Side-chain edits to a nanobody modelled against Rickettsia akari YbeY

The starting design was a nanobody of 120 residues, modelled against helices and neighbouring strands of the endoribonuclease YbeY from Rickettsia akari. All structures described here, and all outcomes judged from their interfaces, came from computation rather than measurement. Residues are numbered sequentially along each chain, not by an antibody convention.

Target sequence: MINVEIIKNYDKWREHKQINKSLIQKITQNILLRFNNFSKIKQFELSMLLTNTAEILTLNKQFRNIEKATNVLAFPSNELNWQDLYSKLEFLGDSDYMHLGDVAFCYEVIYNESCEQQKTFENHFIHLLIHSILHLIGFDHQNDTEAHIMENLEIEILSYFGISSPY

Starting nanobody sequence: QVQLQESGGGLVQPGGSLRLSCAASGSDFSNFNFGWYRQDPGKGRELVALITGSGFTLYAGSVKGRFTISRDNAKNTVYLEMSSLKPEDTAVYYCNALIVTENGDFEDFWGQGTQVTVSS

A model of the two together, with the target as the first chain:
């Protein structure tokens, strides 16, 4: 079971009725079910902020000391590594519960990017959501090998939800 | 302009609890993001927890599950509830208020700090 806590601090997000707890739960569940490492955990929590440029600037400054808006900030609650997720001999956690982490999304940056990439706002958000959940569970893109692994997984998940590759 | 006053620090045994308060006066409280930072002697300040104007919270990994940040906009006060305290939590704790102006500039304000000592 995935419990999603959502704060909307920018009214433009409310124009997108499809971006709701049910959608985020379905996407997160699809991702987690791909890895047997999570199979013994019964409850997951995810915290989400749907916000604007001003609030994401303050978060980026306070948490990363970067004075720059960005499309998404992901804050993992766990020290996971993507390589461990492919090991069938390792189950995560000794409890029935895991907090995945916190994610903040910037409406204006996502909107501008969707226009530039000729995507719907919703499809671009879903891609960024998938991207951010993969970060929360230990994926990264600091080198070409990691980037290809993460991008290929993103493409596969997007295809399941009927969304064409962004790459 | 905002002025910040911390209180609630003190000496506590390992496993104990404390509640820190940060009273804010001056400008519009609800528009600020607030953070608790802590500092060991001779080291830089590290973020412990933050809460946005919208109520979104983030925690440092070392305190997650043990500390809770909250805000009371009616009282213009930010709290840090600390439980299961460890000797490594010993530090001066500072309240910080941050806002982004219309021009994109950051304005931040700091309290004087309150000492927390966790010792057997």
């Amino acid at each position: 079971m995935i419990n999603v806590e959502i704060i909307k601090n920018y009214d433009k997000w409310r124009e997108h009725k499809q971006i709701n707890k049910s959608l985020i739960q379905k996407i997160t569940q699809n991702i987690l079910l791909r890895f047997n490492n999570f199979s013994k955990i019964k409850q997951f929590e995810l915290s989400m902020l749907l916000t604007n440029t001003a609030e994401i600037l303050t978060l980026n400054k306070q948490f990363r000391n970067i004075e720059k808006a960005t499309n998404v900030l992901a804050f993992p609650s766990n020290e996971l590594n993507w390589q461990d997720l492919y090991s069938k001999l390792e189950f995560l956690g000794d409890s029935d519960y895991m907090h995945l982490g916190d994610v903040a999304f910037c409406y204006e940056v996502i909107y501008n990017e969707s226009c530039e990439q000729q995507k719907t706002f919703e499809n671009h958000f879903i891609h960024l959501l998938i991207h951010s959940i993969l970060h929360l569970i230990g994926f990264d893109h600091q080198n070409d090998t990691e980037a290809h692994i993460m991008e290929n997984l993103e493409i596969e998940i997007l295809s399941y939800f009927g969304i064409s590759s962004p790459y | 302009q905002v002025q910040l006053q911390e209180s609630g620090g003190g000496l506590v045994q390992p496993g104990g609890s404390l509640r820190l308060s940060c009273a804010a006066s001056g400008s519009d409280f609800s528009n600020f993001n607030f953070g608790w930072y802590r500092q060991d002697p001779g080291k830089g300040r590290e973020l412990v927890a933050l809460i946005t104007g919208s109520g979104f919270t983030l925690y440092a990994g070392s305190v997650k599950g043990r500390f809770t940040i909250s805000r009371d906009n009616a009282k213009n006060t930010v709290y840090l509830e600390m439980s299961s305290l460890k000797p490594e939590d010993t530090a001066v704790y500072y309240c910080n208020a941050l806002i982004v102006t219309e021009n994109g500039d950051f304005e931040d304000f700091w309290g004087q700090g309150t000492q927390v000592t966790v010792s057997s």

The binder's CDR3 residues Leu98, Val100 and Phe106 lay along the target helix bearing Leu57, Thr58, Lys61 and Gln62, and Asn33 of CDR1 hydrogen-bonded to the same helix. In CDR2, Thr52 and Ser54 hydrogen-bonded to the target's Glu55, while Phe56 and Leu58 covered a largely hydrophobic surface that included its Ile7, Leu49, Leu59, Phe63 and Phe75. From the framework, Lys64 formed a salt bridge with the target's Asp102. Each step tested an edit against the working design, meaning the best one found up to that point.

The first step was F106Y, and in this variant predicted recognition of the target was poorer. Phe106 in CDR3 had rested against the target's Leu57, Lys61 and Glu67. Tyrosine kept the charged neighbours but lost Leu57, and the binder's Thr52 lost contact with the target's Leu59. The added hydroxyl may have suited this site less well than a plain ring, and the edit was dropped.

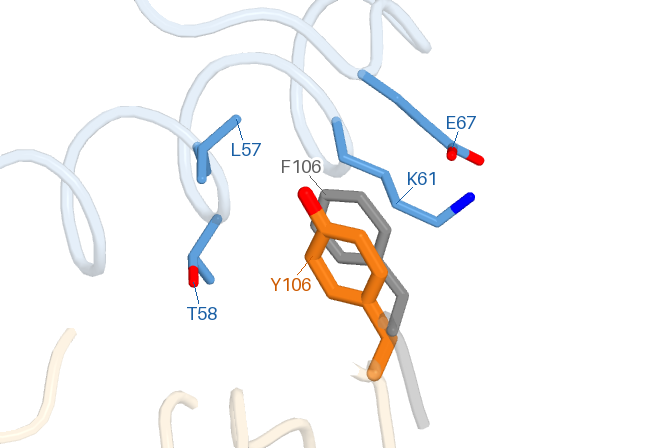
F106Y beside the target's Leu57, Thr58, Lys61 and Glu67, with the old side chain in gray, the new one in orange and target residues in blue. Only one of the repeated predictions is pictured each time, with dashes for its possible hydrogen bonds; the text counts only contacts that most of the models share.

The computed verdict on S54V was a gain. Ser54 in CDR2 had touched the target's Asn9 and hydrogen-bonded to Glu55; valine gave up that bond, kept Asn9 and reached Ile7. The binder's Thr52 also lost its bond to Glu55 and its contact with Leu59, while Asn33 switched a hydrogen bond from Thr58 to Glu55. Nonpolar contact with Ile7 plausibly outweighed the lost polar interactions, and S54V entered the working design.

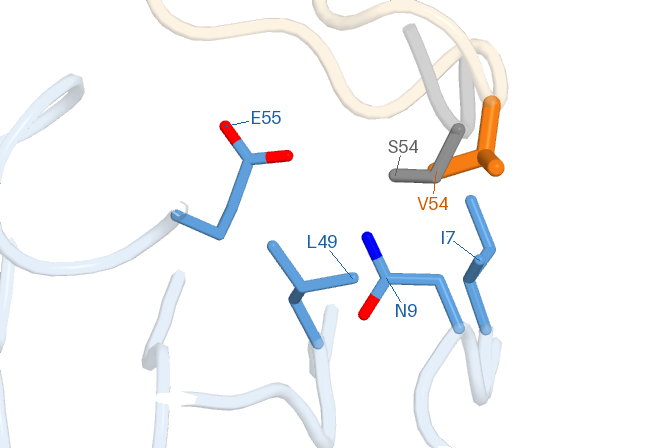
S54V with the target's Ile7, Asn9, Leu49 and Glu55.

With V54P, the binder was predicted to bind less readily. Proline touched the target's Ile7 and Asn9 just as valine had, so the contacts did not explain the loss. Its ring restricts the backbone and removes an amide hydrogen, either of which might have disturbed CDR2. Valine stayed.

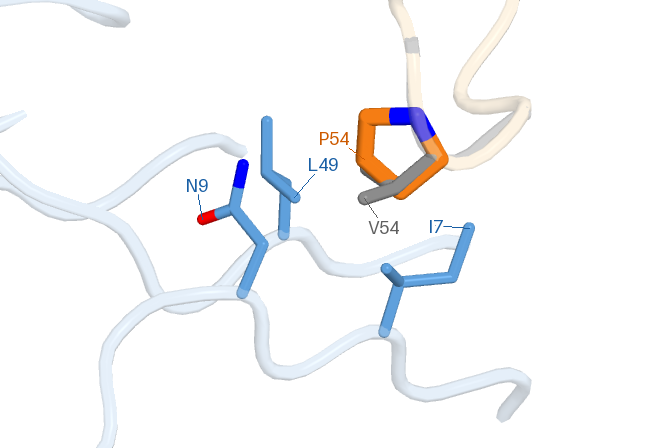
V54P with the target's Ile7, Asn9 and Leu49.

In the N33Y variant, modelled recognition was far poorer. Asn33 in CDR1 had lain against the target's Thr58 and hydrogen-bonded to Glu55 and Gln62. Tyrosine retained Glu55 and Thr58 but not the bond to Gln62, which the binder's Asn96 took up. Although Phe106 gained contact with Thr58, the binder's Leu50, Thr52 and Phe56 parted from Leu59, Glu55 and Met48 respectively. The bulky ring probably displaced CDR2, and Asn33 was kept.

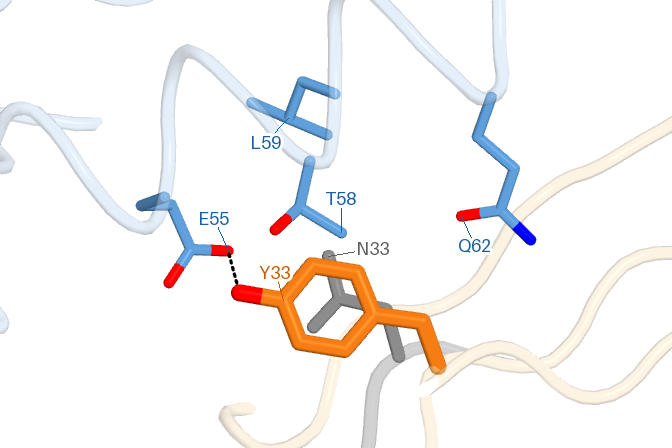
N33Y with the target's Glu55, Thr58, Leu59 and Gln62.

F106Y was then assessed with Val54 in place, and the computed verdict was a loss. This time tyrosine preserved the contacts with the target's Leu57, Lys61 and Glu67, but the binder's Leu98 drew away from Lys61. Losing Leu57 therefore could not account for both tyrosine results, and a general cost of the hydroxyl seemed more likely. Phe106 remained.

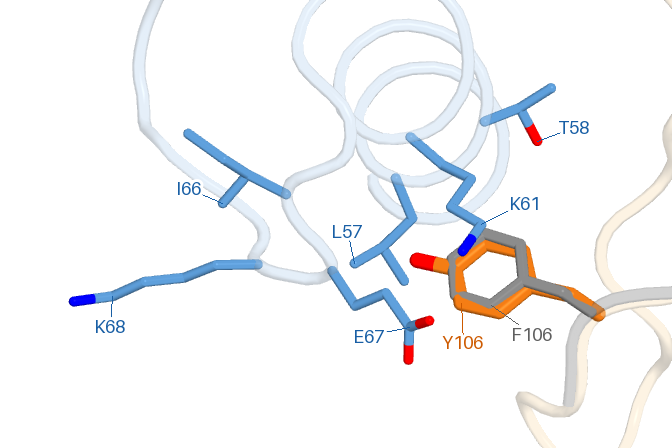
F106Y with the target's Leu57, Thr58, Lys61, Ile66, Glu67 and Lys68.

After F56L, the binder was expected to bind far less readily. Phe56 in CDR2 had lain against Met48, Leu49 and Asp102 on the target's strands. Leucine lost Met48, and elsewhere the binder's Asn33 lost its bond to Gln62 and Lys64 its salt bridge to Asp102. A shorter, branched side chain apparently could not replace the broad ring despite being hydrophobic, and the edit was discarded.

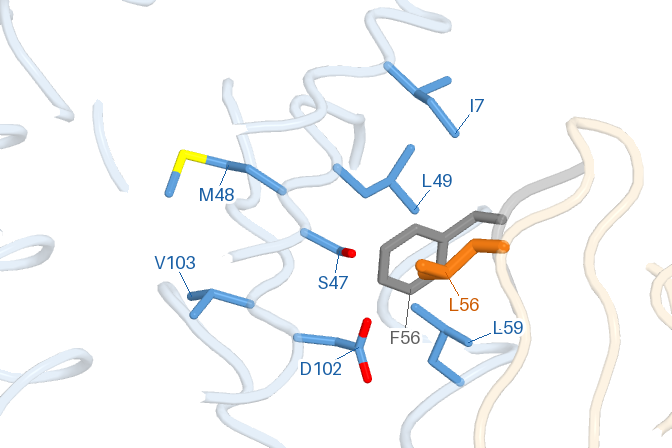
F56L with the target's Ile7, Ser47, Met48, Leu49, Leu59, Asp102 and Val103.

Predicted recognition was also far poorer in the T52H variant. Thr52 in CDR2 had simply rested against the target's Glu55, whereas histidine hydrogen-bonded to Glu55, Thr58 and Gln62 and touched Leu59. The binder's Phe56 gained Leu59 but lost Met48, Leu50 lost Leu59, and Asn33 lost its bond to Gln62. The new hydrogen bonds seem to have come at the price of crowding well-placed neighbours, so threonine was retained.

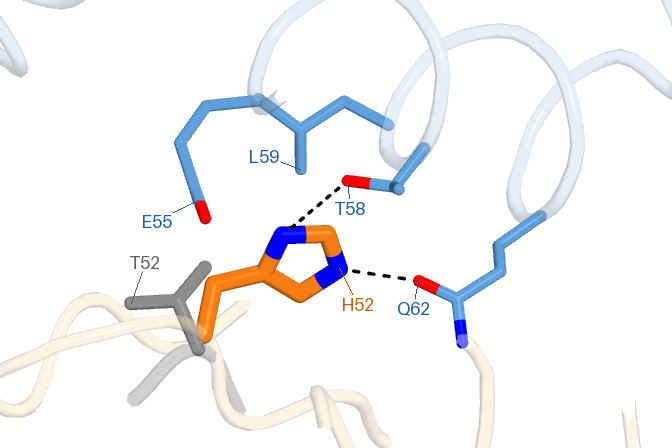
T52H with the target's Glu55, Thr58, Leu59 and Gln62.

For V100E, the computed verdict was a large loss. Val100 in CDR3 had sat against the target's Leu57 and Thr58, and glutamate left both for Ala54. The binder's Leu50 and Leu98 lost Leu59 and Lys61 respectively, although Phe56 gained Ser47 and Phe106 gained Thr58. A long, charged side chain with no salt-bridge partner was probably a poor match for this patch of helix, and it was not adopted.

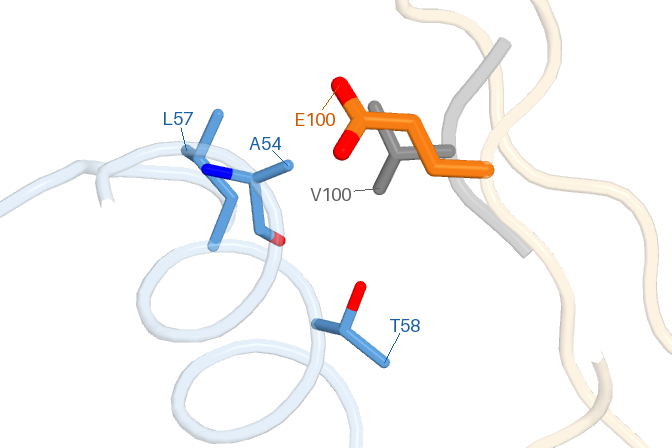
V100E with the target's Ala54, Leu57 and Thr58.

With F56N, the binder was predicted to bind far less readily. The variant could not be placed on the target with confidence, so no new contacts could be assigned. A small polar amide presumably could not cover the target's Met48 and Leu49 as the ring had, and Phe56 stayed.

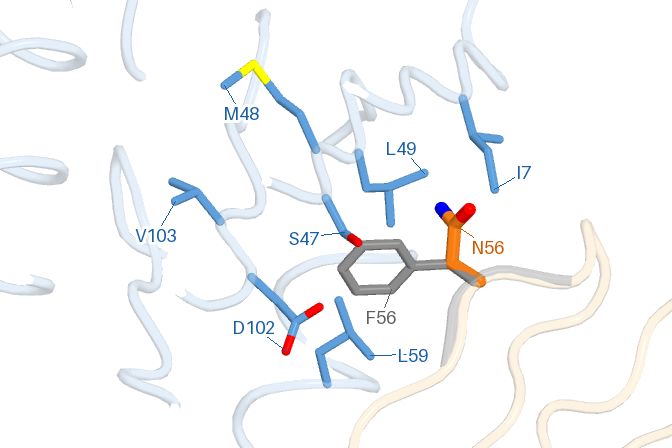
F56N laid onto the earlier design's pose, with the target's Ile7, Ser47, Met48, Leu49, Leu59, Asp102 and Val103.

In the F106D variant, modelled recognition was much poorer. Aspartate formed a salt bridge with the target's Lys61, but it abandoned Leu57 and brought its negative charge close to Glu67. The binder's Phe56 gained contact with Ser47. Repulsion and the loss of nonpolar surface probably outweighed the new ion pair, and the edit was set aside.

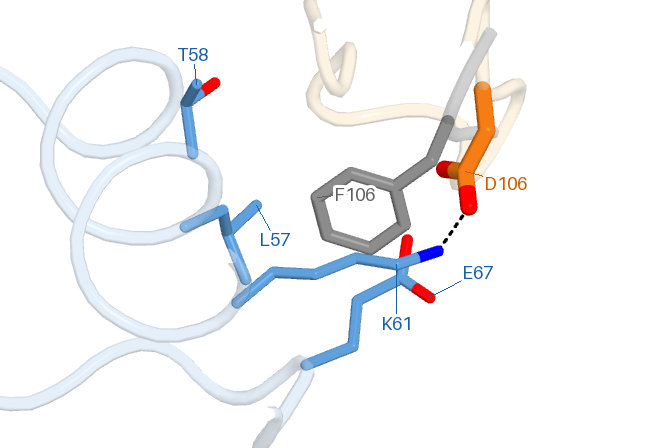
F106D with the target's Leu57, Thr58, Lys61 and Glu67.

V54F returned a computed verdict of a large loss. Where valine had touched the target's Ile7 and Asn9, phenylalanine touched only Asn9. Greater hydrophobicity did not help, perhaps because the ring was too large to settle against Ile7. Valine was kept.

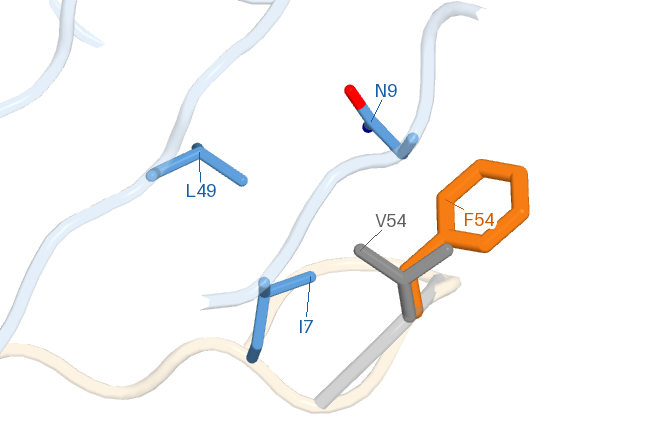
V54F with the target's Ile7, Asn9 and Leu49.

Following F56E, the binder was expected to bind much less readily, and its position on the target was too uncertain for contacts to be read. The former pose would have put a carboxylate beside the target's hydrophobic Leu49 and acidic Asp102, a plausible double penalty. The edit was not carried forward.

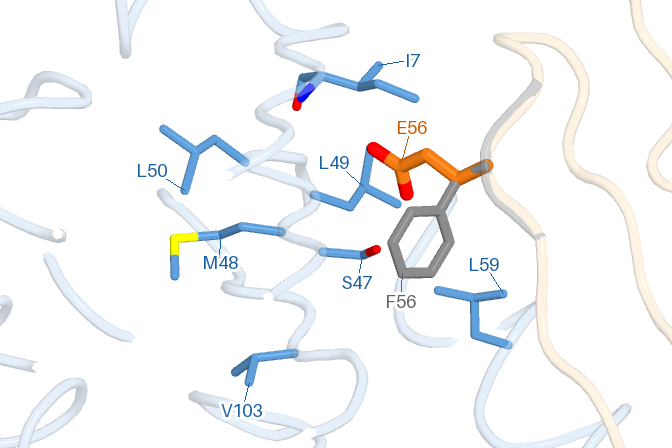
F56E laid onto the earlier design's pose, with the target's Ile7, Ser47, Met48, Leu49, Leu50, Leu59 and Val103.

In the F56M variant, predicted recognition was poorer. Methionine held the target's Leu49 but lost Met48 and Asp102, and the binder's Asn33 lost its bond to Gln62. The penalty was smaller than with leucine, possibly because the salt bridge from the binder's Lys64 survived. Even so, a flexible nonpolar chain did not match the ring, which was retained.

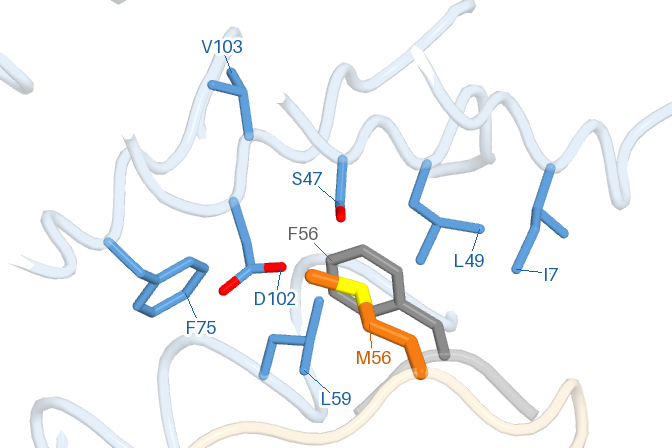
F56M with the target's Ile7, Ser47, Leu49, Leu59, Phe75, Asp102 and Val103.

The computed verdict on V54Y was a loss. Tyrosine, like phenylalanine, kept the target's Asn9 and lost Ile7, again suggesting a poor fit for a large ring. The contacts did not show why it suffered less than phenylalanine. Val54 remained.

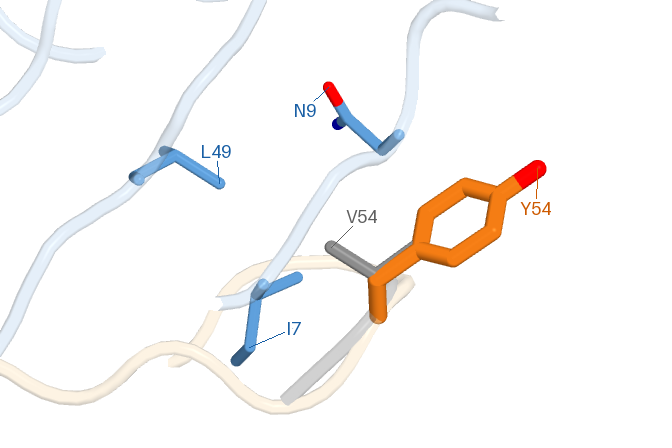
V54Y with the target's Ile7, Asn9 and Leu49.

With V100T, the binder was predicted to bind more readily. Threonine preserved valine's contact with the target's Leu57 and turned the contact with Thr58 into a hydrogen bond, with no changes elsewhere. The two side chains have nearly the same shape, so the methyl group could probably serve the leucine while the hydroxyl met a polar partner. V100T joined S54V in the working design.

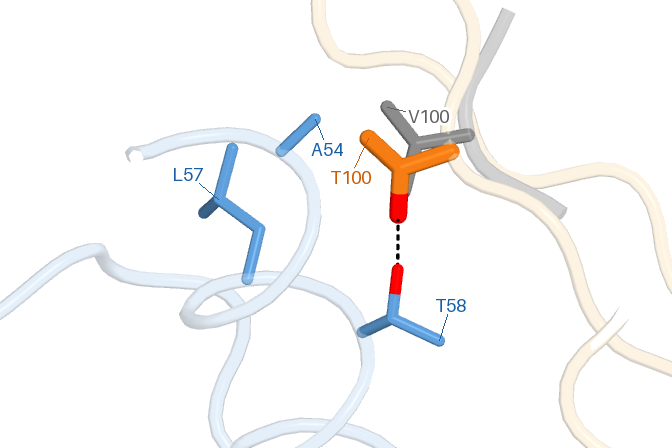
V100T with the target's Ala54, Leu57 and Thr58.

In the V54H variant, modelled recognition was poorer. Histidine touched the target's Asn9 but not Ile7, repeating the pattern of the other aromatic side chains. Its polar ring gained no hydrogen bond in compensation, and the edit was dropped.

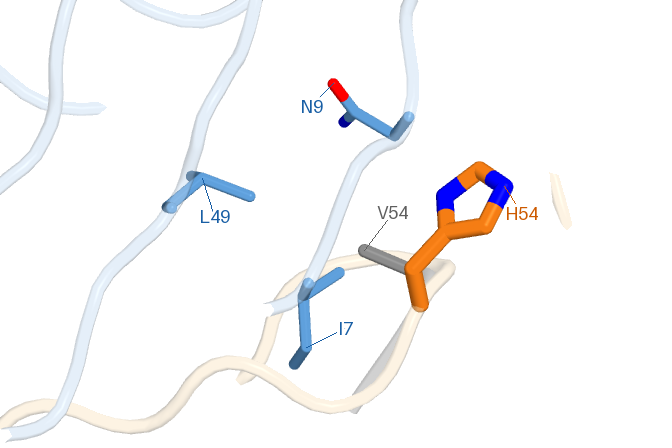
V54H with the target's Ile7, Asn9 and Leu49.

For I99S, the computed verdict was neutral. Ile99 in CDR3 only grazed the target's Thr58, as did serine, which suggested that this side chain contributed little to the interface. The working design kept isoleucine.

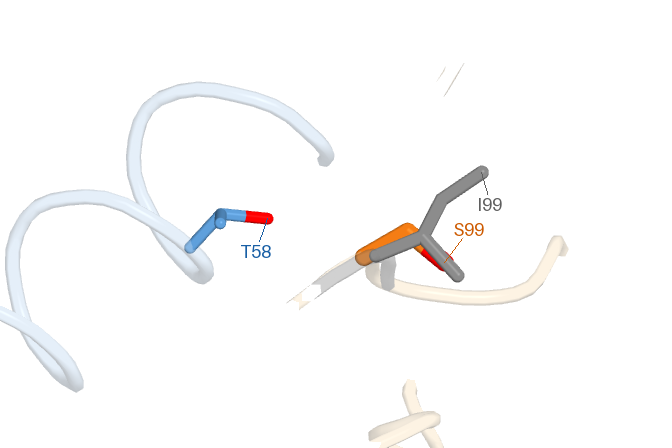
I99S with the target's Thr58.

The best design overall carried S54V and V100T. It was predicted to bind far better than the starting design, and its interface was modelled with confidence.

Final nanobody sequence: QVQLQESGGGLVQPGGSLRLSCAASGSDFSNFNFGWYRQDPGKGRELVALITGVGFTLYAGSVKGRFTISRDNAKNTVYLEMSSLKPEDTAVYYCNALITTENGDFEDFWGQGTQVTVSS

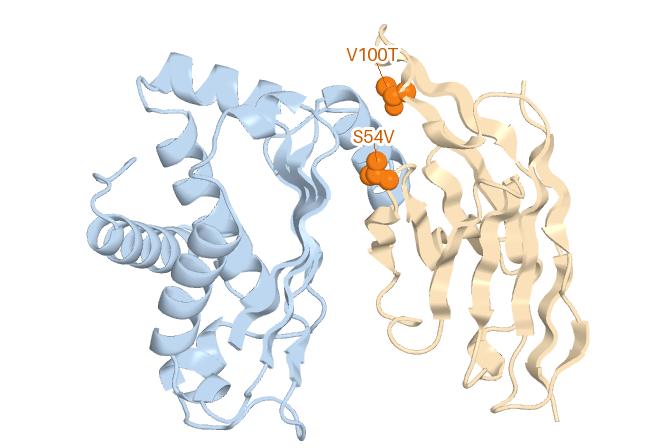
The whole final complex, with the target in pale blue, the binder in pale orange and the side chains that differ from the start as orange spheres.

The predictions favored a binder that covered both the target's strands and the adjacent helix with closely fitted side chains. On the strand side, they favored phenylalanine at binder position 56, against the target's Leu49 and Asp102, and a compact valine at 54, reaching Ile7 and Asn9. Along the helix, they favored asparagine at 33 to bond with Glu55 and Gln62, a small threonine at 52, threonine at 100 to meet both Leu57 and Thr58, and phenylalanine at 106 across Leu57, Lys61 and Glu67. The binder's Tyr37, Leu47, Leu50, Leu58, Lys64 and Leu98 completed the interface but were not varied, while position 99 tolerated serine.

The predictions disfavored bulky rings at binder positions 33, 52 and 54, proline at 54, every non-aromatic replacement tried at 56, tyrosine at 106, and acidic side chains at 56, 100 and 106. A new hydrogen bond or salt bridge was no guarantee of improvement: the added polar group they favored at position 100 left the side chain's shape and its neighbours' contacts intact.